Q: The target is the lytic amidase of Streptococcus pneumoniae, possibly just one domain, with this sequence: MLADRWKKHTDGNWYYFDQSGEMATGWKKIADKWYYFDVEGAMQTGWVKYKDTWYYLDAKEGAMVSNAFIQSADGTGWYYLKLDGTLADKPEFTVEPDGLITVK

The starting antibody Fv has this sequence: VH: QVHLEESGGGLVKPGGSLRLSCVASGFIFSNSRMSWIRQAPGKGLEWLSYINQDGTTTSNADSMKGRFTISRDNARSSLYLQVHSLRVEDTAVYYCARRYNTNDDSGTAFAHWGQGTLVTVSS VL: QSALTQPPSASGTPGQRVTISCSGSSSNFSSKSLHWYQQLPGTAPKLLIYSASNRASGVPDRFSGSRSGTSASLAISGLRSEDEADYYCAAFFGYEKITVFGTGTKVTVL

The two are predicted to dock like this:
């Protein structure tokens, strides 16, 4: 039985089947990490727009990135993904004398 | 307006081959997954084949494996079905069908269909 | 290859409600991948209901769909003579990249 399992398809994409054997589509929380699957069930990586909001899925493992920076494609800047995984619009940061970056 | 036009059908003897074509207009062809579906006279719909947007992934019904090959030419907005070793039971109207170009639930439905092209296999 | 079974026919008089079942073998229908198509005599099929219950653009609200377990249903309320057609359910299996059509139901308006 293909329950609660990841499968790699010959199309090169990863698919997930829950305990009932149902293929995951859309947002799914698996082992405390969020993933996004397209309408055919293919796990997505990289930038994804969902309901007009941007998210970033880890390029290798596909888990949603949260409370973290992702470097821009041209290498000139950084995007901040908030704790809920959403792309911050105008984040404000402070840098402490010891190099600690805090969000406020 | 979305339009799909099949062609290439006709009368052929058993064992023969045909290439069916579907020319698309009114949408960005390379963004849509496509399928071929047939209907024998007086019978129901039978899905035959699927191709993804850039043609790198295809699938076929088990009954068609080895005889039917789906392909696409995105530069010409055209979908093809190469059919070999035709049998009398392959007599049918052949439809091309476009899936919605969406990421929601509708994206697995056949949104648009052509008028069909008739293939008749007879001695 | 899973089969989707539909009654071969259904009938009603104008104004009546007609229902059409679509039954899979034991499993694996996602509500997000089941659709209904209408085929008027002599024409190509057209999308009627997508994802079990959503009407396609231009489809009157007397057409409705529902799903329970491995079974789905299409209902036509207020039956009209123009509803006389063949109706097919279909399921898409995303991993296998295949579509399975139901056996079809001919609706007759008496």
């Amino acid at each position: 039985m293909l329950a609660d399992r990841w499968k790699k398809h010959t199309d090169g994409n990863w698919y997930y089947f829950d305990q009932s054997g149902e293929m995951a589509t859309g947002w799914k929380k698996i082992a405390d990490k969020w993933y996004y699957f397209d309408v055919e069930g293919a796990m997505q990586t990289g930038w994804v727009k969902y309901k007009d909001t941007w998210y970033y899925l880890d390029a290798k493992e596909g888990a949603m990135v949260s409370n973290a920076f992702i470097q821009s494609a041209d290498g000139t800047g950084w995007y901040y993904l908030k704790l809920d995984g959403t792309l911050a619009d105008k984040p404000e940061f402070t840098v402490e004398p010891d190099g600690l970056i805090t969000v406020k | 307006q979305v339009h799909l036009e099949e062609s290439g059908g006709g009368l052929v003897k058993p064992g023969g081959s045909l290439r069916l074509s579907c020319v698309a207009s009114g949408f960005i062809f390379s963004n849509s997954r496509m399928s071929w579906i047939r209907q024998a006279p007086g019978k129901g719909l039978e899905w035959l084949s699927y191709i993804n947007q850039d043609g790198t992934t295809t699938s076929n019904a088990d009954s068609m494996k080895g005889r039917f090959t789906i392909s696409r030419d995105n530069a010409r907005s055209s979908l093809y079905l190469q059919v070999h070793s035709l049998r009398v039971e392959d007599t049918a109207v052949y439809y091309c069908a476009r899936r919605y170009n969406t990421n929601d639930d509708s994206g697995t439905a056949f949104a648009h269909w052509g008028q069909g092209t008739l293939v008749t296999v007879s001695s | 290859q899973s089969a989707l079974t539909q009654p071969p026919s259904a009938s009603g008089t104008p104004g009546q409600r007609v229902t059409i079942s679509c039954s899979g073998s034991s499993s694996n229908f996602s509500s997000k991948s089941l659709h209904w198509y209408q085929q008027l005599p002599g024409t190509a099929p057209k999308l009627l209901i997508y994802s079990a219950s959503n009407r396609a653009s231009g489809v009157p609200d007397r057409f409705s769909g529902s799903r329970s377990g491995t079974s789905a249903s299409l209902a036509i309320s207020g039956l009209r003579s123009e509803d006389e057609a063949d109706y097919y359910c279909a399921a898409f299996f995303g991993y296998e990249k295949i579509t399975v059509f139901g056996t079809g139901t001919k609706v007759t308006v008496l």

Where do they meet?

A: At target strands carrying Lys7, His9, Tyr15 and Phe17, and loops carrying Asp11, Thr25, Val39 and Glu40. The antibody's heavy chain (HC) and light chain (LC) are each numbered sequentially. HC Arg33, HC Arg99 and LC Lys97 form salt bridges with Glu40, while LC Tyr95 lies against the strands. All structures and outcomes here are model predictions, untested by experiment.

Q: What do LC Phe92Glu, Gly94Val and Lys97Arg do in CDR-L3?

A: Computed binding goes down sharply. LC Phe92 rests against target Glu40, LC Gly94 skirts it, and LC Lys97 pairs with both Glu40 and Asp11. The mutant has no reliable placement, but an acid beside Glu40 could be repelled, and valine may crowd the loop.

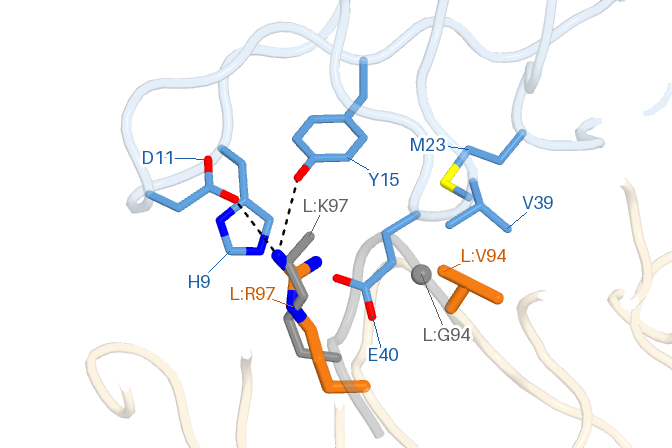
LC Lys97Arg and Gly94Val near target Asp11, Tyr15 and Glu40, with old side chains gray, new ones orange and target residues blue. Here and below, any dashes link polar atoms that lie close in one sampled model; the text goes by what most predictions agree on, which may be fewer bonds.

Q: And LC Lys97Arg with HC Arg99Phe in CDR-H3?

A: This pair is predicted to be harmless, though no improvement. LC Arg97 preserves the salt bridges to target Asp11 and Glu40 and the hydrogen bond to Tyr15. HC Phe99 gives up its Glu40 bridge, which may be dispensable while other cations remain. The starting design stays the current lead.

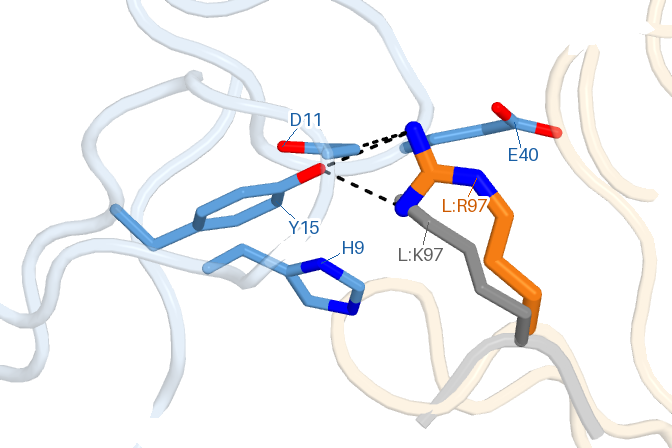
LC Lys97Arg with target His9, Asp11, Tyr15 and Glu40.

Q: What about HC Arg99Pro and Asp104Leu with LC Lys97Ser?

A: They are predicted to be very harmful. The mutant cannot be placed with confidence. It lacks two of the cations serving target Glu40, a plausible cause, although proline could also distort CDR-H3. HC Asp104 only grazes Val39 in the current lead.

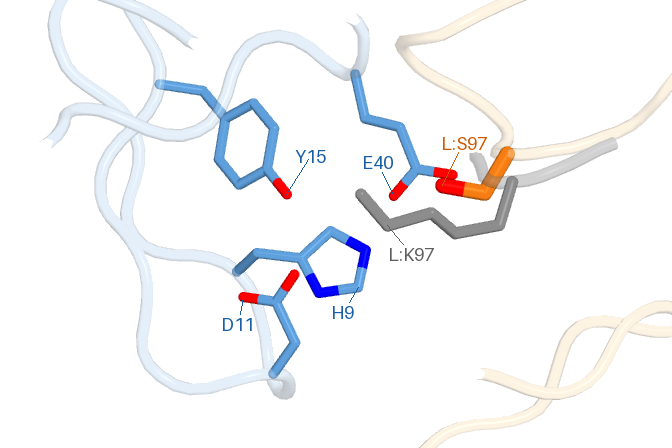
LC Lys97Ser overlaid on the earlier pose, with target Asp11, Tyr15 and Glu40.

Q: How do HC Thr57Val in CDR-H2 and LC Gly94Ala fare?

A: Computed binding goes down steeply, and the docking becomes uncertain. HC Thr57 just brushes target Asp11, and LC Gly94 brushes Tyr15, Met23 and Glu40. Such light contacts explain little; perhaps the loop needs glycine's small size or backbone freedom.

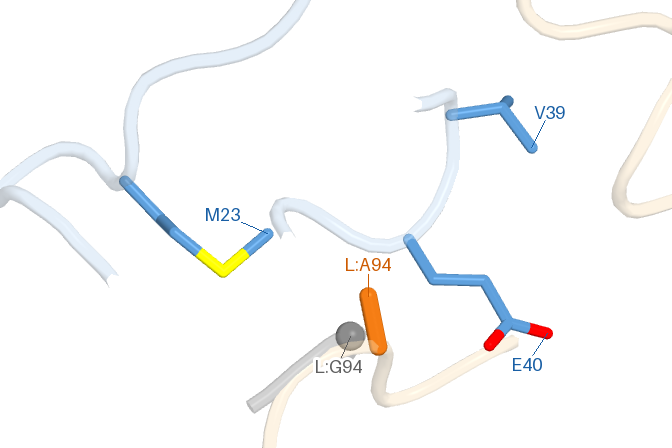
LC Gly94Ala with target Met23, Val39 and Glu40.

Q: Suppose CDR-H3 takes HC Asp104Met and Thr108Ile?

A: That is predicted to be harmful. HC Thr108 sits against target Val39 and HC Asp104 is at its fringe. Larger hydrophobic groups might seem to suit a valine, but no dependable pose emerges to show what they do.

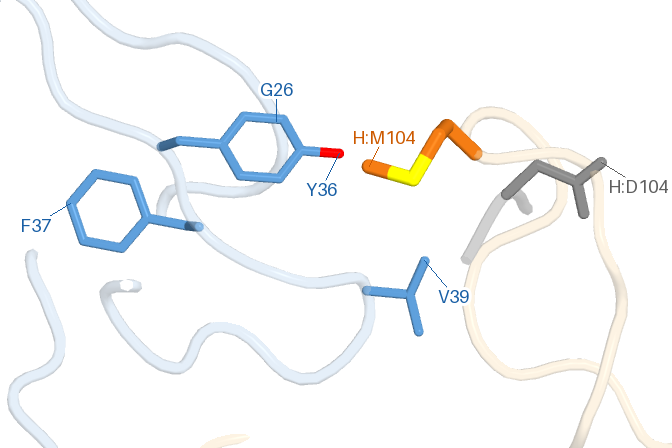
HC Asp104Met with target Gly26, Tyr36, Phe37 and Val39.

Q: What happens with LC Ser30Asp, Gly94Leu and Tyr95Leu?

A: There is a large drop in computed binding, with no settled pose. LC Ser30, in CDR-L1, has no lasting contact to lose, but LC Tyr95 covers target Lys7, His9, Tyr15 and Phe17. Leucine may replace that broad ring poorly, and the neighboring glycine is lost too.

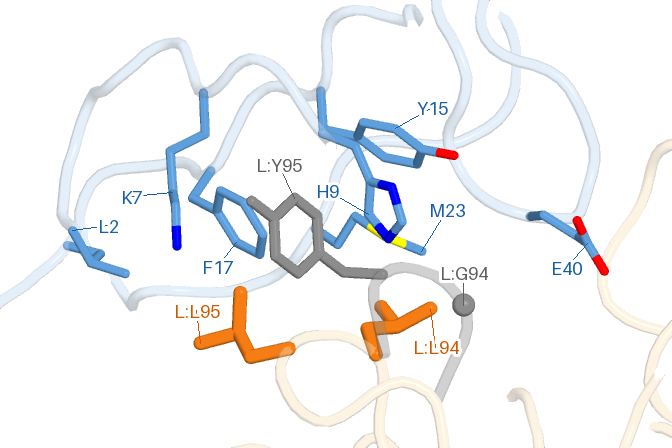
LC Tyr95Leu and Gly94Leu overlaid on the earlier pose, with target Lys7, His9, Tyr15 and Phe17.

Q: And HC Arg33Glu in CDR-H1, with HC Arg99Tyr and LC Phe92Leu?

A: The combination is predicted to be severely harmful. All three original residues contact target Glu40. The mutant's position is unresolved, but removing two salt bridges and adding a negative charge probably makes this acidic loop hard to accommodate.

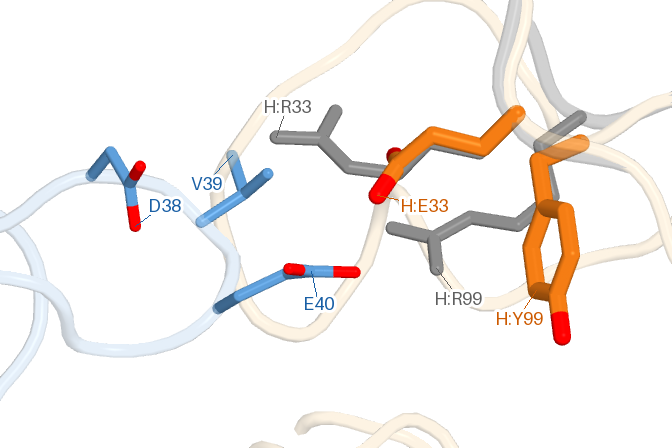
HC Arg33Glu and Arg99Tyr overlaid on the earlier pose, with target Asp38, Val39 and Glu40.

Q: What comes of HC Asn31Asp, Thr102Val and Asp105Glu?

A: Computed binding goes up, and this mutant becomes the current lead. HC Val102 nestles against target Val39, which threonine hardly reached, a reasonable hydrophobic match. Neither other position makes a steady contact. The pose also shifts: LC Arg67 pairs with Glu22, LC Tyr95 hydrogen-bonds to the Lys8 backbone, and HC Tyr50 eases off Glu40. No single mutation can take the credit.

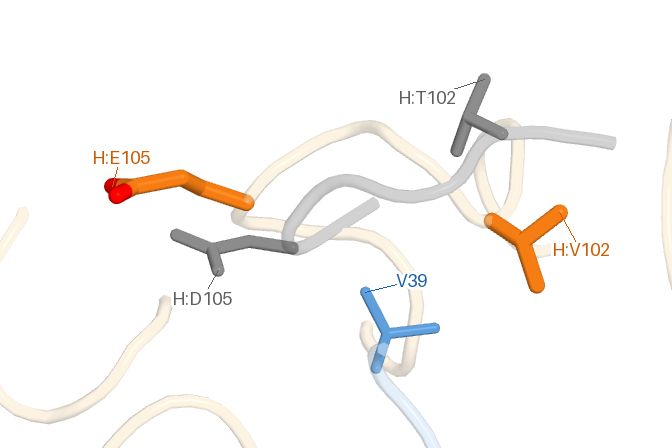
HC Thr102Val and Asp105Glu with target Val39.

Q: How about LC Asn28Val and Phe29Tyr in CDR-L1?

A: They are predicted to be harmful. LC Asn28 touches target Phe17 and hydrogen-bonds to the Gly21 backbone; valine, lacking an amide, only skims Met1 and Gly21. LC Tyr29 loses a backbone hydrogen bond to Met23. The new Glu22 and Lys8 contacts also disappear, suggesting a wider disturbance.

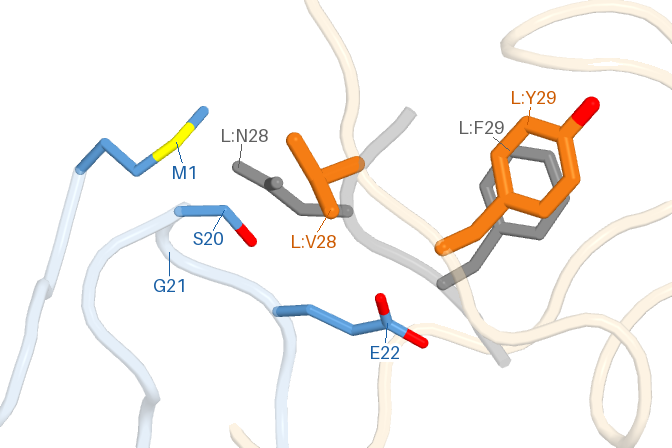
LC Asn28Val and Phe29Tyr near target Met1, Gly21 and Glu22, with the old binder overlaid on the new pose.

Q: And LC Asn28Val with Phe92Tyr and Gly94Asp?

A: Computed binding goes down a long way, leaving no trustworthy pose. Besides removing the LC Asn28 amide, this enlarges the ring against target Glu40 and puts an acid near it. Crowding and repulsion are both possible.

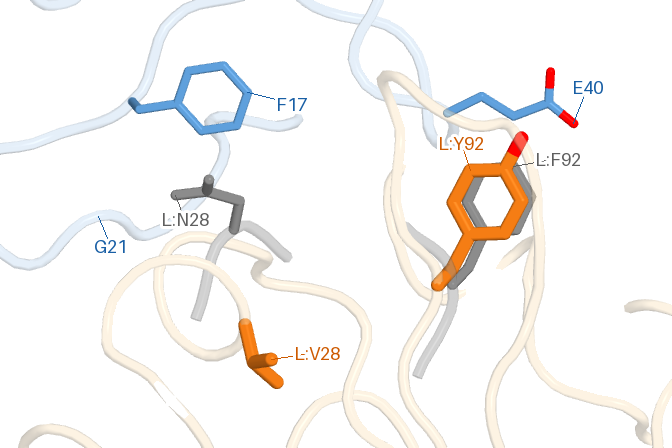
LC Asn28Val and Phe92Tyr overlaid on the earlier pose, with target Phe17, Gly21 and Glu40.

Q: What do HC Val102Ser and Asp104Ile do with LC Lys97Tyr?

A: This mutant is predicted to be harmful. HC Ser102 lets go of target Val39, though HC Ile104 now lies against it. LC Tyr97 still hydrogen-bonds to Tyr15 and touches Glu40, but loses the Asp11 salt bridge and the His9 contact. Hydrogen bonding alone may not substitute for charge here.

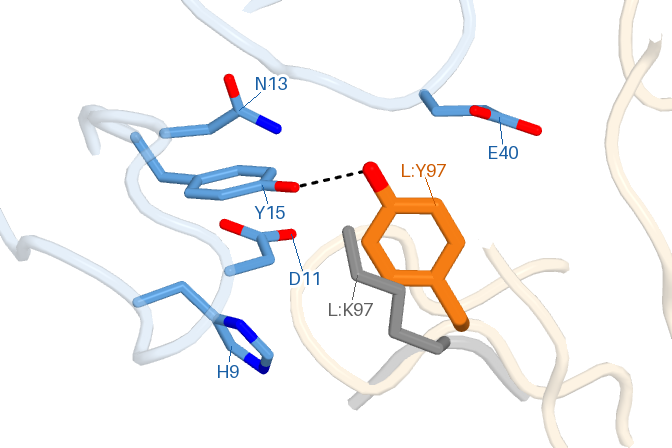
LC Lys97Tyr with target His9, Asp11, Tyr15 and Glu40.

Q: What about HC Thr108Ser and LC Tyr95Phe?

A: Computed binding goes down heavily. HC Thr108 now has only a glancing contact with target Val39, whereas LC Tyr95 spans the strands and bonds to the Lys8 backbone. Phenylalanine keeps the ring without its hydroxyl, so that group may matter, but the mutant's docking is too uncertain to tell.

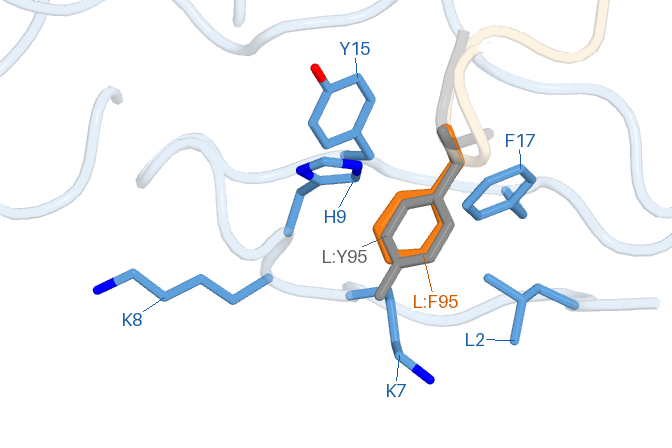
LC Tyr95Phe with target Lys7, Lys8, His9, Tyr15 and Phe17.

Q: And HC Arg99Pro and Val102Leu with LC Tyr95Asn?

A: Together they are predicted to be harmful. The antibody docks differently, with HC Leu102 against target Asp98 instead of Val39. HC Pro99 loses the Glu40 bridge, and LC Asn95 retains none of tyrosine's contacts. The aromatic ring may help hold the antibody at this site.

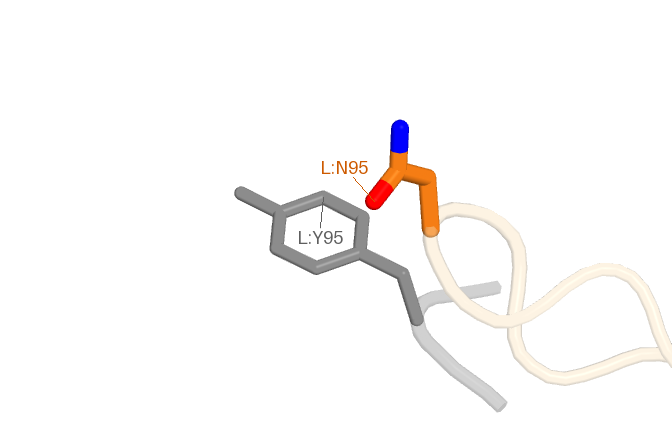
LC Tyr95Asn, with the old binder overlaid on the new pose and no target residue close enough to draw.

Q: How do HC Arg33Tyr, LC Phe92Leu and LC Gly94Asn turn out?

A: Computed binding goes down markedly, and no clear pose remains. Tyrosine cannot reproduce the HC Arg33 salt bridge to target Glu40, and both LC mutations alter the loop beside that acid. Every mutant replacing LC Gly94 has fared badly, though always alongside other mutations.

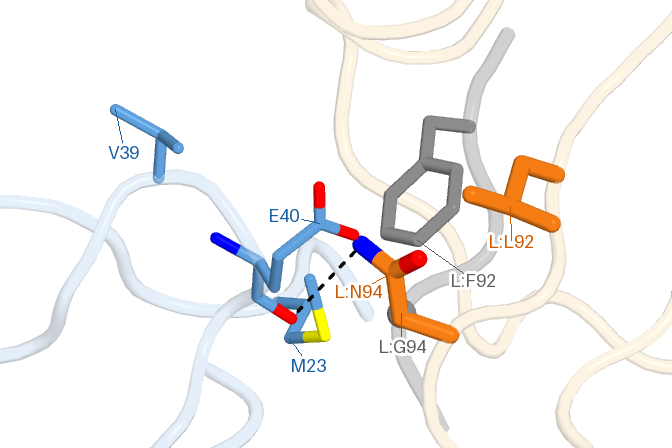
LC Gly94Asn and Phe92Leu with target Met23, Val39 and Glu40.

Q: What about HC Asn101Asp and Asn103Asp with LC Phe92His?

A: These are predicted to be helpful, and all three join the current lead. LC His92 hydrogen-bonds to target Glu40 where phenylalanine merely rested against it, and a polar ring plausibly suits a carboxylate better. The CDR-H3 positions make no steady contact before or after, so their share is unknown. LC Tyr95 loses its Lys8 bond, which therefore seems optional.

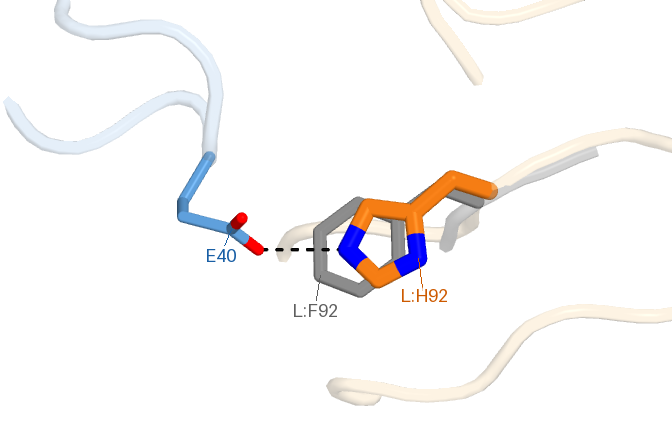
LC Phe92His with target Glu40.

Q: And LC Ser30Pro with LC Asn54Ser in CDR-L2?

A: Computed binding goes up, so the current lead takes both. LC Ser30 by now touches target Met23 and hydrogen-bonds to Thr25; proline does neither, and LC Ser27 and Asn28 also lose contacts. LC position 54 stays off the interface. Meanwhile HC Arg33 gains a salt bridge to Asp38, and HC Thr57 settles against Asp11. The benefit may be indirect, through a resettled interface.

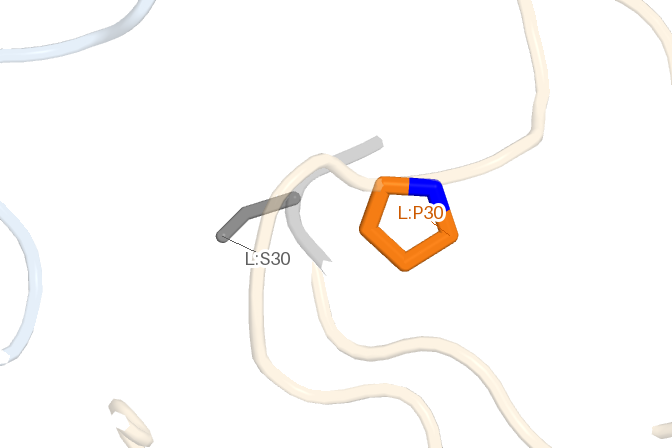
LC Ser30Pro, with the old binder overlaid on the new pose and no target residue close enough to draw.

Q: What do HC Tyr50Phe in CDR-H2 and LC Ser26Asn in CDR-L1 do?

A: They are predicted to be strongly harmful. Faint contacts, from HC Tyr50 to target Glu40 and LC Ser26 to Met1, vanish. HC Asp104 also leaves Thr25, HC Arg99 loosens against Glu40, and LC Lys32 approaches the like-charged Lys28. These indirect changes may outweigh hydrogen bonds gained to Glu22 and Glu40.

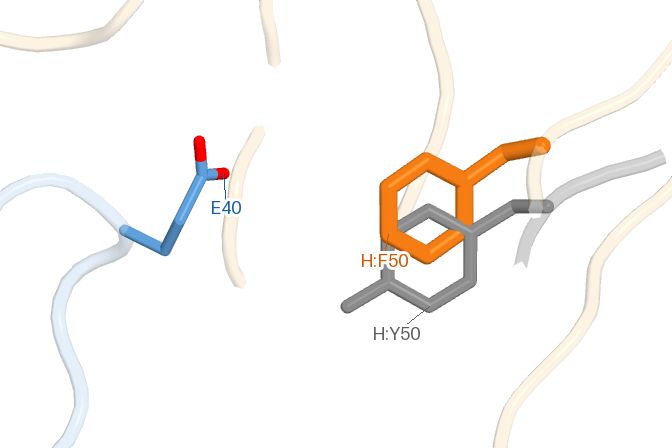
HC Tyr50Phe with target Glu40.

Q: Which design is best overall?

A: The one carrying HC Asn31Asp, Asn101Asp, Thr102Val, Asn103Asp and Asp105Glu, with LC Ser30Pro, Asn54Ser and Phe92His. Its predicted binding is far better than the starting design's, with moderate confidence in the interface. Its sequence is: VH: QVHLEESGGGLVKPGGSLRLSCVASGFIFSDSRMSWIRQAPGKGLEWLSYINQDGTTTSNADSMKGRFTISRDNARSSLYLQVHSLRVEDTAVYYCARRYDVDDESGTAFAHWGQGTLVTVSS VL: QSALTQPPSASGTPGQRVTISCSGSSSNFPSKSLHWYQQLPGTAPKLLIYSASSRASGVPDRFSGSRSGTSASLAISGLRSEDEADYYCAAHFGYEKITVFGTGTKVTVL

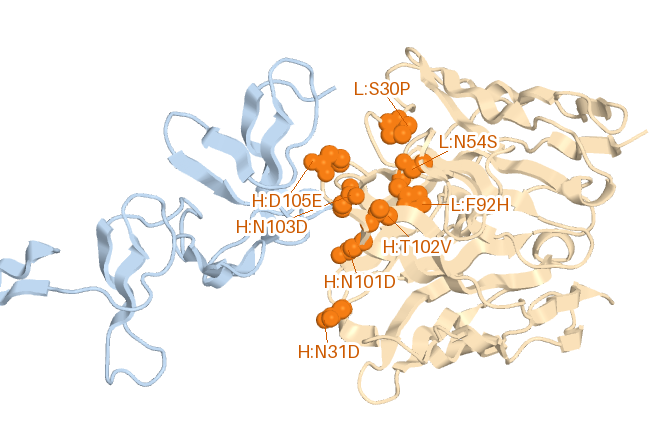
The final complex, with the target pale blue, the binder pale orange and side chains that differ from the start as orange spheres.

Q: What does this target want from a binder?

A: The predictions favor positive charges facing its acidic loops: HC Arg33 at Asp38 and Glu40, HC Arg99 at Glu40, and LC Lys97 at Asp11. One mutant tolerates phenylalanine at HC 99 with arginine at LC 97. They also favor tyrosine at LC 95, across target Lys7, His9, Tyr15 and Phe17, with glycine beside it at LC 94.

Polar groups complete the interface. HC Thr108 hydrogen-bonds to Glu40, LC Lys32 and the HC Asp104 backbone bond to Thr25, and HC Asp101 rests against Val39. HC Val102 and LC His92 arrive in improved mutants, but their contacts are not steady features of the final pose.

The predictions disfavor acids at HC 33, LC 92 or LC 94, removing several cations around Glu40, and replacing LC Gly94, LC Tyr95 or HC Tyr50. Since every mutant combines mutations, each single-position preference remains an inference.